Biochemist: The target is a bacterial cysteine-rich domain-containing protein.

Target sequence: MRAHLFIPCLVEDCQPEAAEAVAEVLERLDVEVRHPAGQTCCGQLAYKTGDIKNARRLAARYLDVFAEPGPVVCPSGSCVKMVHTYPELFAPGEPEHARAVDLAARTFEFCAFVVGLPGWADIGARLDIRVCYHGSCQLQGLPGVDAPRELLRGVRGLTLLEAERPDRCCGFGGVFSLQFSAVSEALAEDKCREILALDPDVLVSAEPSCLMNISGRLARLGRPLPALHVAQVLAAGMRKETPSWK

Starting nanobody: QVQLQESGGGLVQAGGSLRLSCAASEHYKFLYAMGWFRQAPGKEREFVAAINGYVDITYYADSVKGRFTISRDNAKRTQYLQMSSLKPEDTAVYYCAAAYYAIDIEDEEEYEYWGQGTQVTVSS

This is the structural model for those sequences.
Amino acid sequence: MRAHLFIPCLVEDCQPEAAEAVAEVLERLDVEVRHPAGQTCCGQLAYKTGDIKNARRLAARYLDVFAEPGPVVCPSGSCVKMVHTYPELFAPGEPEHARAVDLAARTFEFCAFVVGLPGWADIGARLDIRVCYHGSCQLQGLPGVDAPRELLRGVRGLTLLEAERPDRCCGFGGVFSLQFSAVSEALAEDKCREILALDPDVLVSAEPSCLMNISGRLARLGRPLPALHVAQVLAAGMRKETPSWK
Amino acid sequence: QVQLQESGGGLVQAGGSLRLSCAASEHYKFLYAMGWFRQAPGKEREFVAAINGYVDITYYADSVKGRFTISRDNAKRTQYLQMSSLKPEDTAVYYCAAAYYAIDIEDEEEYEYWGQGTQVTVSS
């Protein structure tokens, strides 16, 4: 099976180790990985700010970038949701509409894709670590919303911890943080208190924006905590090596 | 392994309706392509309908568009084929099929798991 990597701009610029881990996990599960050139932005910011002309232009570029058949795998639920919105950007009579429907149909969130792969159950991943999992509100509504938990529970020796209110937003949502900064900061601080109470070794999420927001807030509070994408934990477990974080 | 079990077949009069069900084993949530195929006596098996379980996009053969509706219920791990305005030419064995992923969701060769089939007979 061949898969195309959709690496969100936030991951490319700020979390390149997560992108590397996505590729490593897929390759260890016998998925041939391609990284199409010309990836810029999924158009989420333009869309959420009402700039529909630029959202359409960015979507059309992604229709060209991912024109080859096969699954498109993305380590961000919010970017996957944006691609699933692409059909709404084009009228049904426009040639882009059918291409947008096709791309939406084959674009998957990373954890949802991996949990169903042959050989996942037999990979034998092991990592003795206390993980606090943050279930991002941006994953809600996607199929396989529980896939990150299933994957983490498949890592032997891993202690999976979650806050009492697992659906509580991290306070980062791109447009939300720009428009409602005081509320965004309050939500992030509440989430930080819940995480620290669990005394974990590492913060883990399937949503890169939540990792960045929460880890940054923890550092500002003088309580830094390593923050990893689910893919990074899976890759470390497959290597049977405790990750070196900084 | 995924195991598929069809139900809901039977004898129905022309113009009637019938609902086929396909129940999957406990691994149903790992399947993103679900389809129905049919085989009439003396004919090759043909595509009827399919659904992409990840985005709920549906596909229909031209012969059934507007008469058949495919859907699924994730909580029950079941997919359905609602057949309306049935014709004698719809008489066939109907097979439920599923795959982890399908590039061409209408191509039977893309499907990894198959049910045993259920007979639908439409009388004049």
């Amino acid at each position: 099976m061949r898969a195309h990597l959709f690496i969100p701009c936030l991951v490319e610029d700020c979390q390149p180790e997560a992108a590397e881990a996505v590729a490593e996990v897929l390759e260890r599960l016998d998925v041939e990985v391609r990284h199409p050139a010309g990836q810029t932005c999924c158009g989420q910011l333009a869309y959420k700010t009402g700039d529909i002309k630029n959202a359409r232009r960015l979507a059309a570029r992604y229709l060209d970038v991912f024109a080859e058949p096969g699954p498109v795998v993305c380590p961000s639920g919010s970017c996957v949701k944006m691609v699933h919105t692409y059909p709404e950007l084009f009228a049904p009579g426009e040639p882009e509409h059918a291409r947008a429907v096709d791309l939406a149909a084959r674009t998957f969130e990373f954890c949802a894709f991996v949990v169903g792969l042959p050989g996942w159950a037999d990979i034998g991943a092991r990592l003795d670590i206390r993980v606090c999992y943050h279930g991002s509100c941006q994953l809600q509504g996607l199929p396989g919303v529980d896939a990150p938990r299933e994957l983490l529970r498949g890592v032997r020796g891993l202690t999976l911890l979650e806050a009492e209110r697992p659906d509580r937003c991290c306070g980062f949502g791109g447009v939300f943080s720009l428009q409602f900064s005081a509320v965004s900061e309050a939500l992030a601080e509440d989430k930080c208190r819940e995480i620290l109470a669990l005394d974990p070794d590492v913060l883990v999420s399937a949503e890169p924006s939540c990792l960045m927001n929460i880890s940054g807030r923890l550092a500002r509070l003088g309580r830094p905590l390593p923050a990893l994408h689910v893919a990074q934990v899976l890759a470390a477990g497959m290597r049977k090596e405790t990750p070196s974080w900084k | 392994q995924v195991q598929l079990q069809e139900s809901g077949g039977g004898l129905v009069q022309a113009g009637g309706s019938l609902r086929l069900s396909c129940a999957a084993s406990e691994h149903y949530k790992f399947l993103y392509a679900m389809g129905w195929f049919r085989q009439a006596p003396g004919k090759e098996r043909e595509f009827v309908a399919a659904i992409n379980g990840y985005v709920d996009i549906t596909y229909y053969a031209d012969s059934v568009k507007g008469r058949f509706t495919i859907s699924r219920d994730n909580a029950k791990r079941t997919q359905y084929l609602q057949m309306s305005s049935l014709k004698p030419e719809d008489t066939a064995v109907y097979y439920c099929a599923a795959a982890y992923y399908a590039i061409d969701i209408e191509d039977e060769e893309e499907y990894e798991y198959w049910g045993q089939g259920t007979q639908v007979t439409v009388s004049s």

Structural biologist: Every structure and binding effect here is computed, not measured.

Biochemist: Numbering sequentially along each chain, could Y54F in CDR2 give the binder a tighter hold?

Structural biologist: No, the predicted hold is far looser. Binder Tyr54 rests against target His84, Phe108, Ala112 and Pro143 and hydrogen-bonds to Glu109's backbone. With phenylalanine, the binder cannot be placed reliably, suggesting the hydroxyl matters.

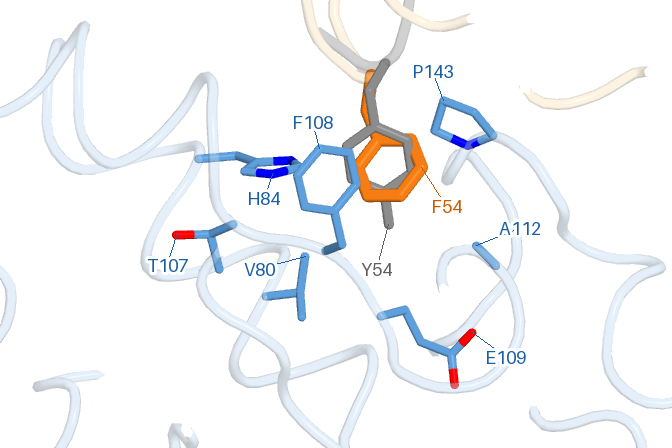
Y54F is overlaid on the earlier pose near target His84 and Glu109, with the old side chain gray, the new orange and target residues blue. Here and below, any dashes link polar atoms that lie close in one sampled model; the discussion ignores those that don't recur across predictions.

Biochemist: How do Y32D, G53A and Y54V together affect affinity?

Structural biologist: Predicted affinity drops sharply, leaving no dependable pose. Binder Tyr32, in CDR1, touches target Phe108 and hydrogen-bonds to Ala112's backbone, while binder Gly53 grazes target Pro143. Losing two rings probably hurts, but the effects are entangled.

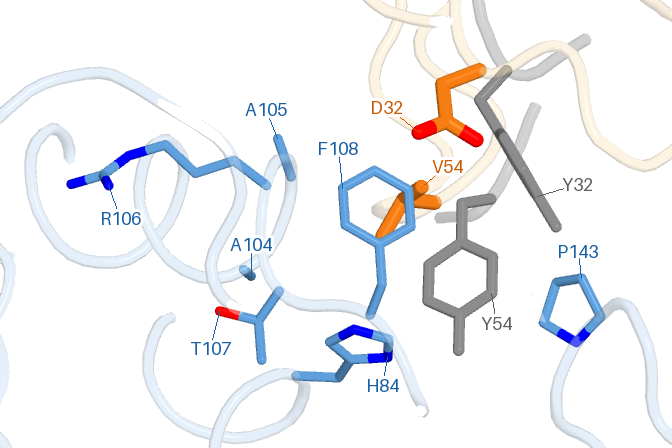
Y54V and Y32D are overlaid on the earlier pose near target His84 and Phe108.

Biochemist: Do N52T, V55G and Y59Q in CDR2 impair binding?

Structural biologist: Yes, predicted binding is severely impaired. Binder Asn52 hydrogen-bonds to target Ala105's backbone, Val55 contacts target His84 and Ala105, and binder Tyr59 brushes that alanine. The new pose is uncertain, and no single mutation can be blamed.

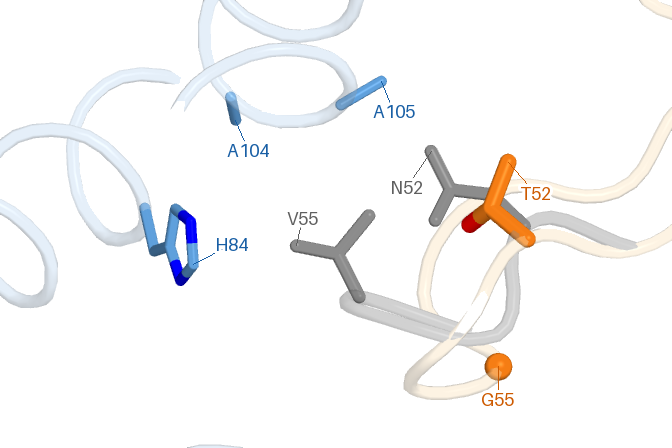
V55G and N52T are overlaid on the earlier pose near target His84 and Ala105.

Biochemist: How does K29T in CDR1 alter recognition?

Structural biologist: Modelled recognition worsens greatly. Binder Lys29 forms a salt bridge with target Glu150. Short, neutral threonine cannot, which may explain why no convincing pose emerges.

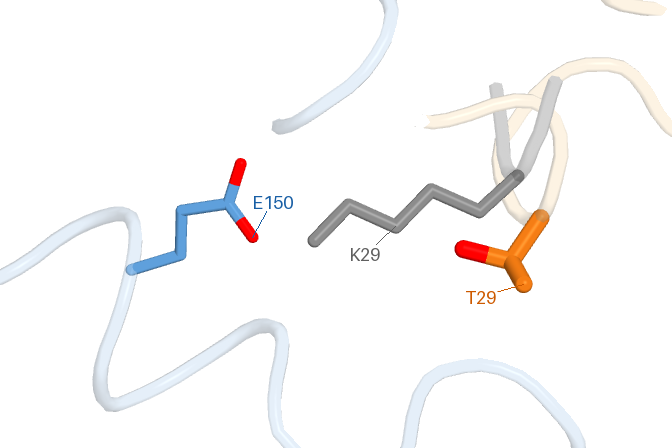
K29T is shown with target Glu150.

Biochemist: Will F30W let the binder engage more strongly?

Structural biologist: No, about as strongly in the prediction. Binder Phe30 leans on target Val115. The larger tryptophan also reaches target Glu150, without evident benefit, so phenylalanine stays.

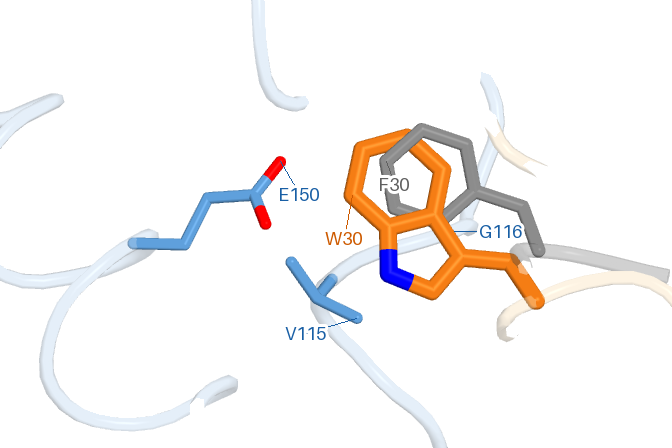
F30W is shown with target Val115 and Glu150.

Biochemist: Could Y101S in CDR3 tighten the hold?

Structural biologist: No, a much looser hold is expected. Binder Tyr101 lies against target Pro71, Arg106 and Phe108. Serine is probably too small and polar to cover that patch, and the pose becomes unreliable.

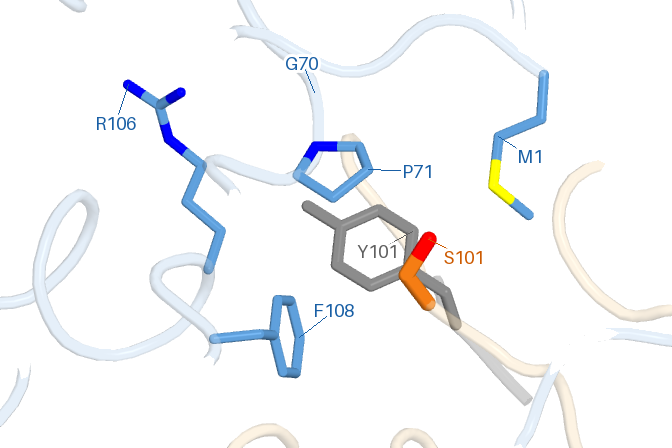
Y101S is shown with target Pro71, Arg106 and Phe108.

Biochemist: What does Y54V alone do to affinity?

Structural biologist: Computed affinity falls steeply, with no trustworthy pose. Valine lacks both the ring that meets target His84 and Phe108 and the hydroxyl, so hydrophobicity alone seems insufficient.

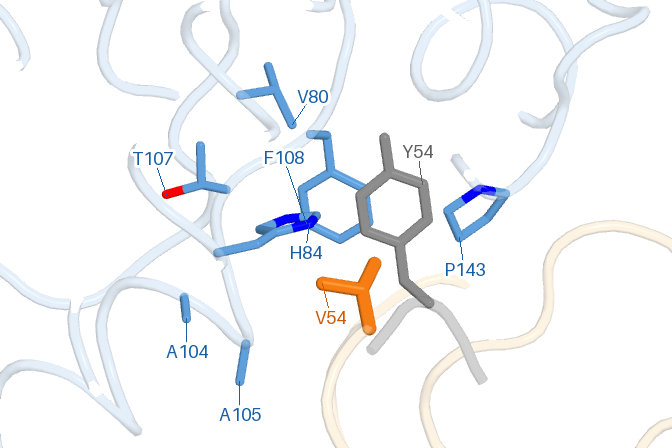
Y54V is shown with target His84, Phe108 and Pro143.

Biochemist: Does I103S in CDR3 impair binding?

Structural biologist: No, it improves predicted binding. Neither side chain steadily touches the target. Binder Ile57 gains contact with target Ala104, but the contacts don't clearly explain the improvement. This design becomes the parent, the base for subsequent mutations.

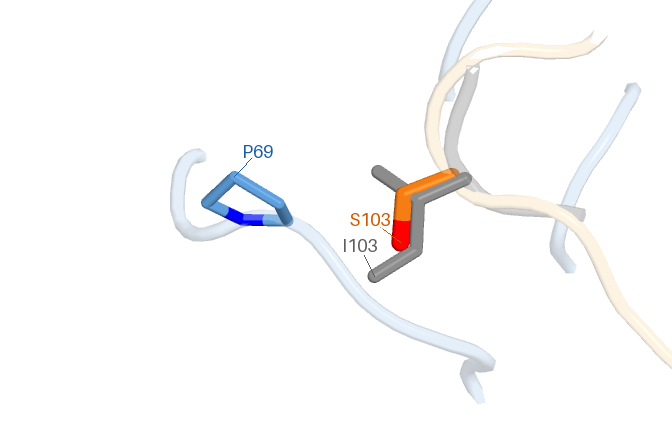
I103S is shown with target Pro69.

Biochemist: How does Y32Q alter recognition?

Structural biologist: Predicted recognition is essentially unchanged. Glutamine still touches target Phe108 and bonds to the backbone of target Ala105 instead of Ala112, perhaps an even trade. Binder Val55 loses contact with target Ala105. The parent keeps tyrosine.

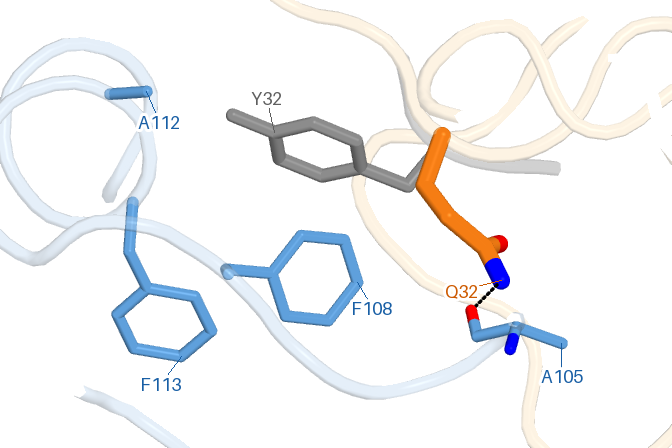
Y32Q is shown with target Ala105, Phe108 and Ala112.

Biochemist: Will Y100H in CDR3 strengthen engagement?

Structural biologist: Yes, modelled engagement is stronger. Histidine keeps tyrosine's contacts with target Phe113 and Gly116 and its bond to Phe113's backbone, but releases Met1 and Leu117. Binder Phe30 gains target Ala147 and Glu150, and binder Tyr32 settles against target Ala112, while binder Ile57 and Tyr101 lose some packing. The smaller ring may let CDR1 seat better. This is the new parent.

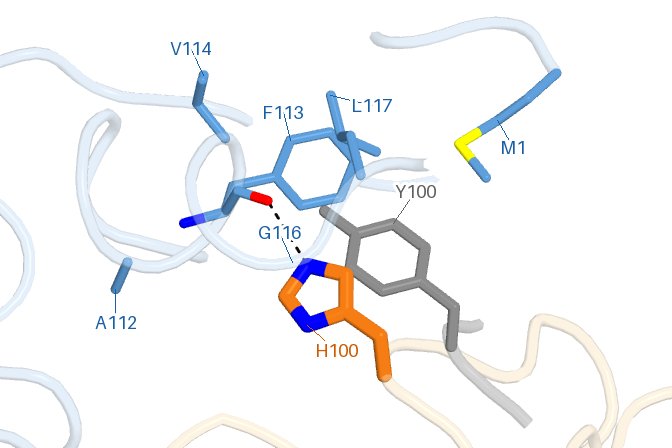
Y100H is shown with target Phe113, Gly116 and Leu117.

Biochemist: Could F30H give a tighter hold?

Structural biologist: No, the predicted hold stays similar. Histidine keeps target Val115 and hydrogen-bonds to Glu150 but gives up Gly144 and Ala147, while binder Lys29 gains a salt bridge to target Asp146. These changes may cancel, and the parent stands.

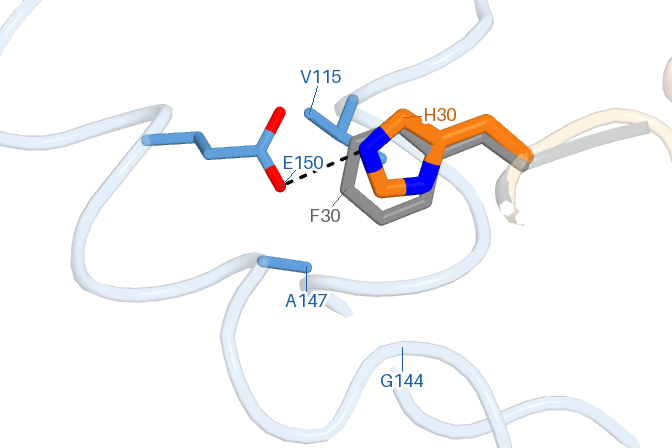
F30H is shown with target Val115 and Glu150.

Biochemist: What is the effect of N52S, Y54N and V55T on affinity?

Structural biologist: Expected affinity decreases greatly. Serine loses the bond to target Ala105, while threonine keeps valine's contacts. Binder Asn54 makes new hydrogen bonds but loses the one to target Glu109, along with packing against target His84, Ala112 and Pro143. That loss is a plausible cause, though not isolated here.

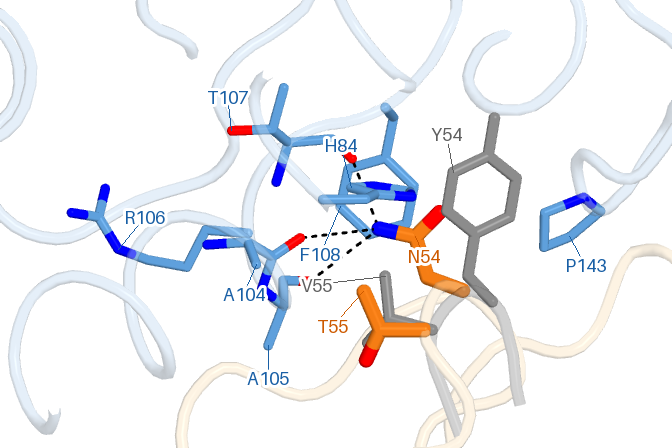
Y54N and V55T are shown with target His84, Ala105 and Phe108.

Biochemist: Does V55Y impair binding?

Structural biologist: Yes, badly, in the prediction. Valine touches target His84 and Ala104, whereas tyrosine hydrogen-bonds to His84 and leaves Ala104. Binder Asn52 and Tyr54 lose their original bonds to the target backbone, although Tyr54 finds others, and binder Ile57 leaves target Val101. In this parent, the bulk seems to displace CDR2.

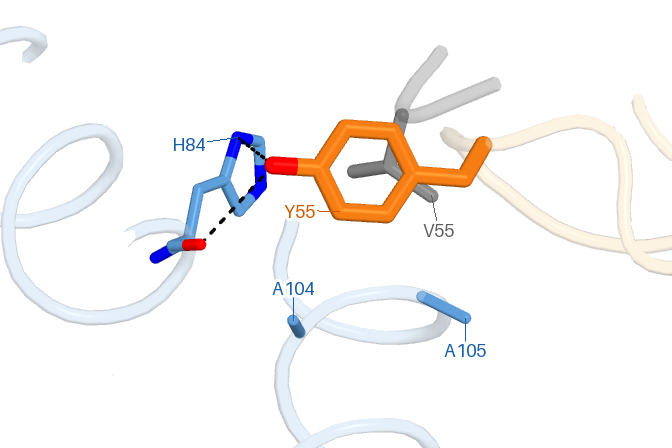
V55Y is shown with target His84 and Ala104.

Biochemist: How does Y32L change recognition?

Structural biologist: Computed recognition worsens. Leucine touches target Phe108 and Phe113 but loses the bond to Ala112, and binder Phe30 slips off target Val115, Ala147 and Glu150. Since glutamine is tolerated, a hydrogen-bonding side chain seems useful here.

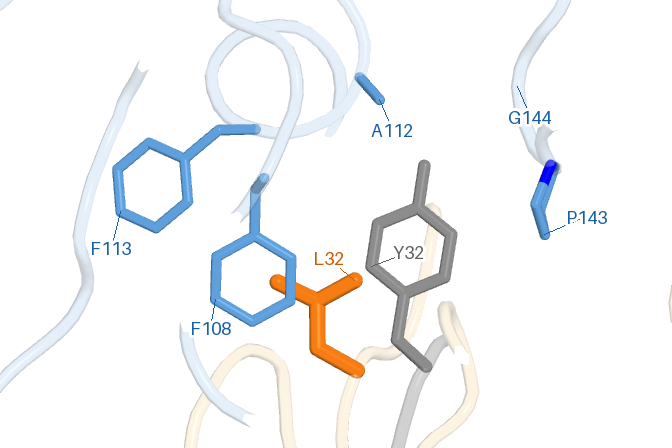
Y32L is shown with target Phe108, Ala112 and Phe113.

Biochemist: Will Y54W make the binder engage more strongly?

Structural biologist: No, predicted engagement is far weaker. Tryptophan packs more widely and hydrogen-bonds to target His84 and Thr107, yet loses the bond to Glu109's backbone. Tyrosine's particular geometry apparently matters more than added contact.

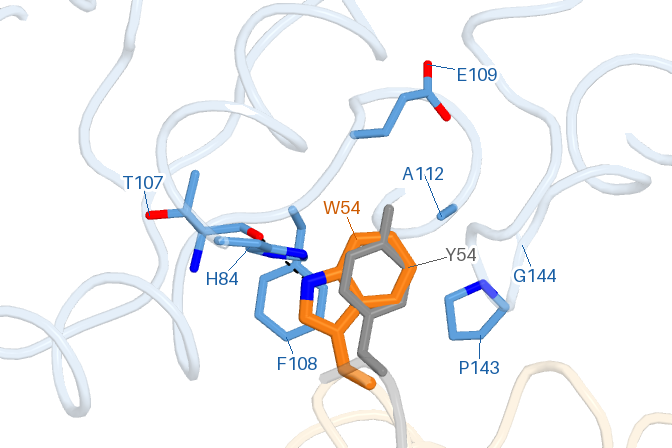
Y54W is shown with target His84, Thr107 and Glu109.

Biochemist: Could F30H, V55Y and Y101I together tighten the hold?

Structural biologist: Yes, the modelled hold is tighter, making this the parent. Binder His30 hydrogen-bonds to target Glu150. Binder Tyr55 covers target His84, Ala104 and Ala105, now with CDR2's hydrogen bonds intact, although binder Ile57 leaves target Val101. Binder Ile101 keeps target Pro71 and Phe108 and adds Met1 and Phe113, a nonpolar patch suited to isoleucine. With F30H neutral alone and V55Y harmful, either Y101I or the combination may be responsible.

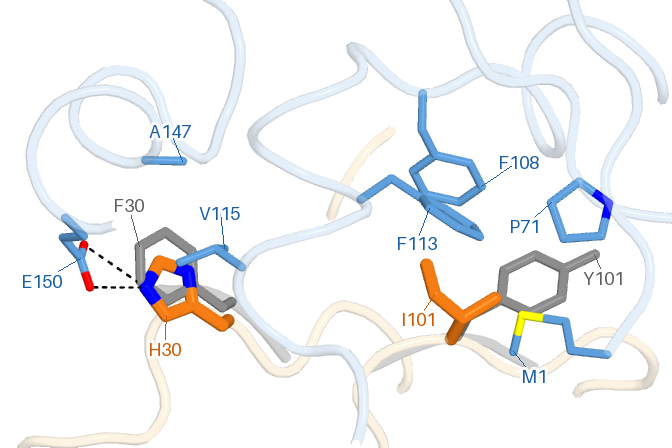
Y101I and F30H are shown with target Pro71, Phe108, Phe113 and Glu150.

Biochemist: How does S103P affect affinity?

Structural biologist: No discernible effect is predicted. Serine only skims target Pro71. Proline sits against it without apparent gain, so serine stays.

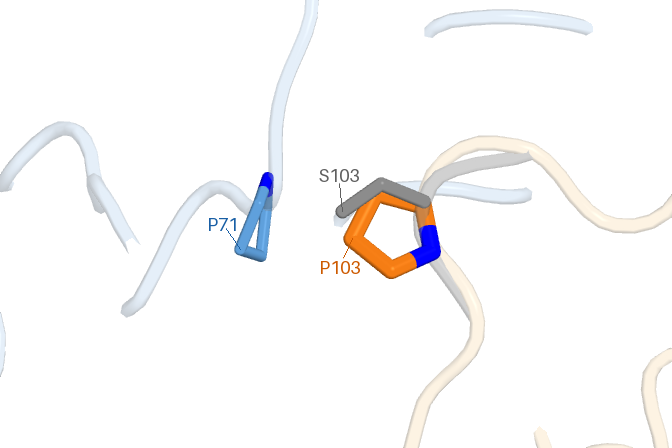
S103P is shown with target Pro71.

Biochemist: Which design is best overall?

Structural biologist: The one carrying F30H, V55Y, Y100H, Y101I and I103S. It is predicted to bind far better than the start, with a confidently modelled interface.

Its sequence: QVQLQESGGGLVQAGGSLRLSCAASEHYKHLYAMGWFRQAPGKEREFVAAINGYYDITYYADSVKGRFTISRDNAKRTQYLQMSSLKPEDTAVYYCAAAHIASDIEDEEEYEYWGQGTQVTVSS

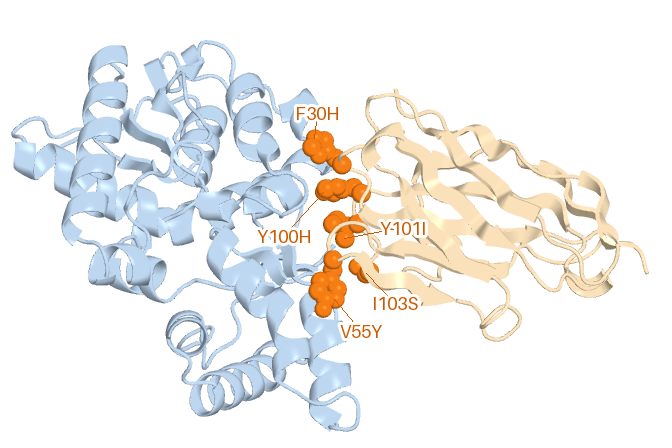
The final complex shows the target pale blue, the binder pale orange and the mutated side chains as orange spheres.

Biochemist: What does this target want from a binder?

Structural biologist: The predictions favor packing around target Phe108, supported by hydrogen bonds to the target backbone. Binder Tyr54 looks especially demanding, needing both ring and hydroxyl. Binder position 32 suits tyrosine or glutamine, which both pack and hydrogen-bond, and binder Asn52 supplies another bond, though it is never changed alone.

They also favor binder Lys29's positive charge opposite target Glu150, a ring at binder position 30 against target Val115, binder His100 by target Phe113, and a sizeable hydrophobic side chain at binder position 101. Serine or proline suits binder position 103.

On the binder, they argue against replacing Tyr54, removing Lys29's charge, and placing leucine at 32 or serine at 101. Tyrosine at 55 depends on context, and is favored here only alongside His30 and Ile101.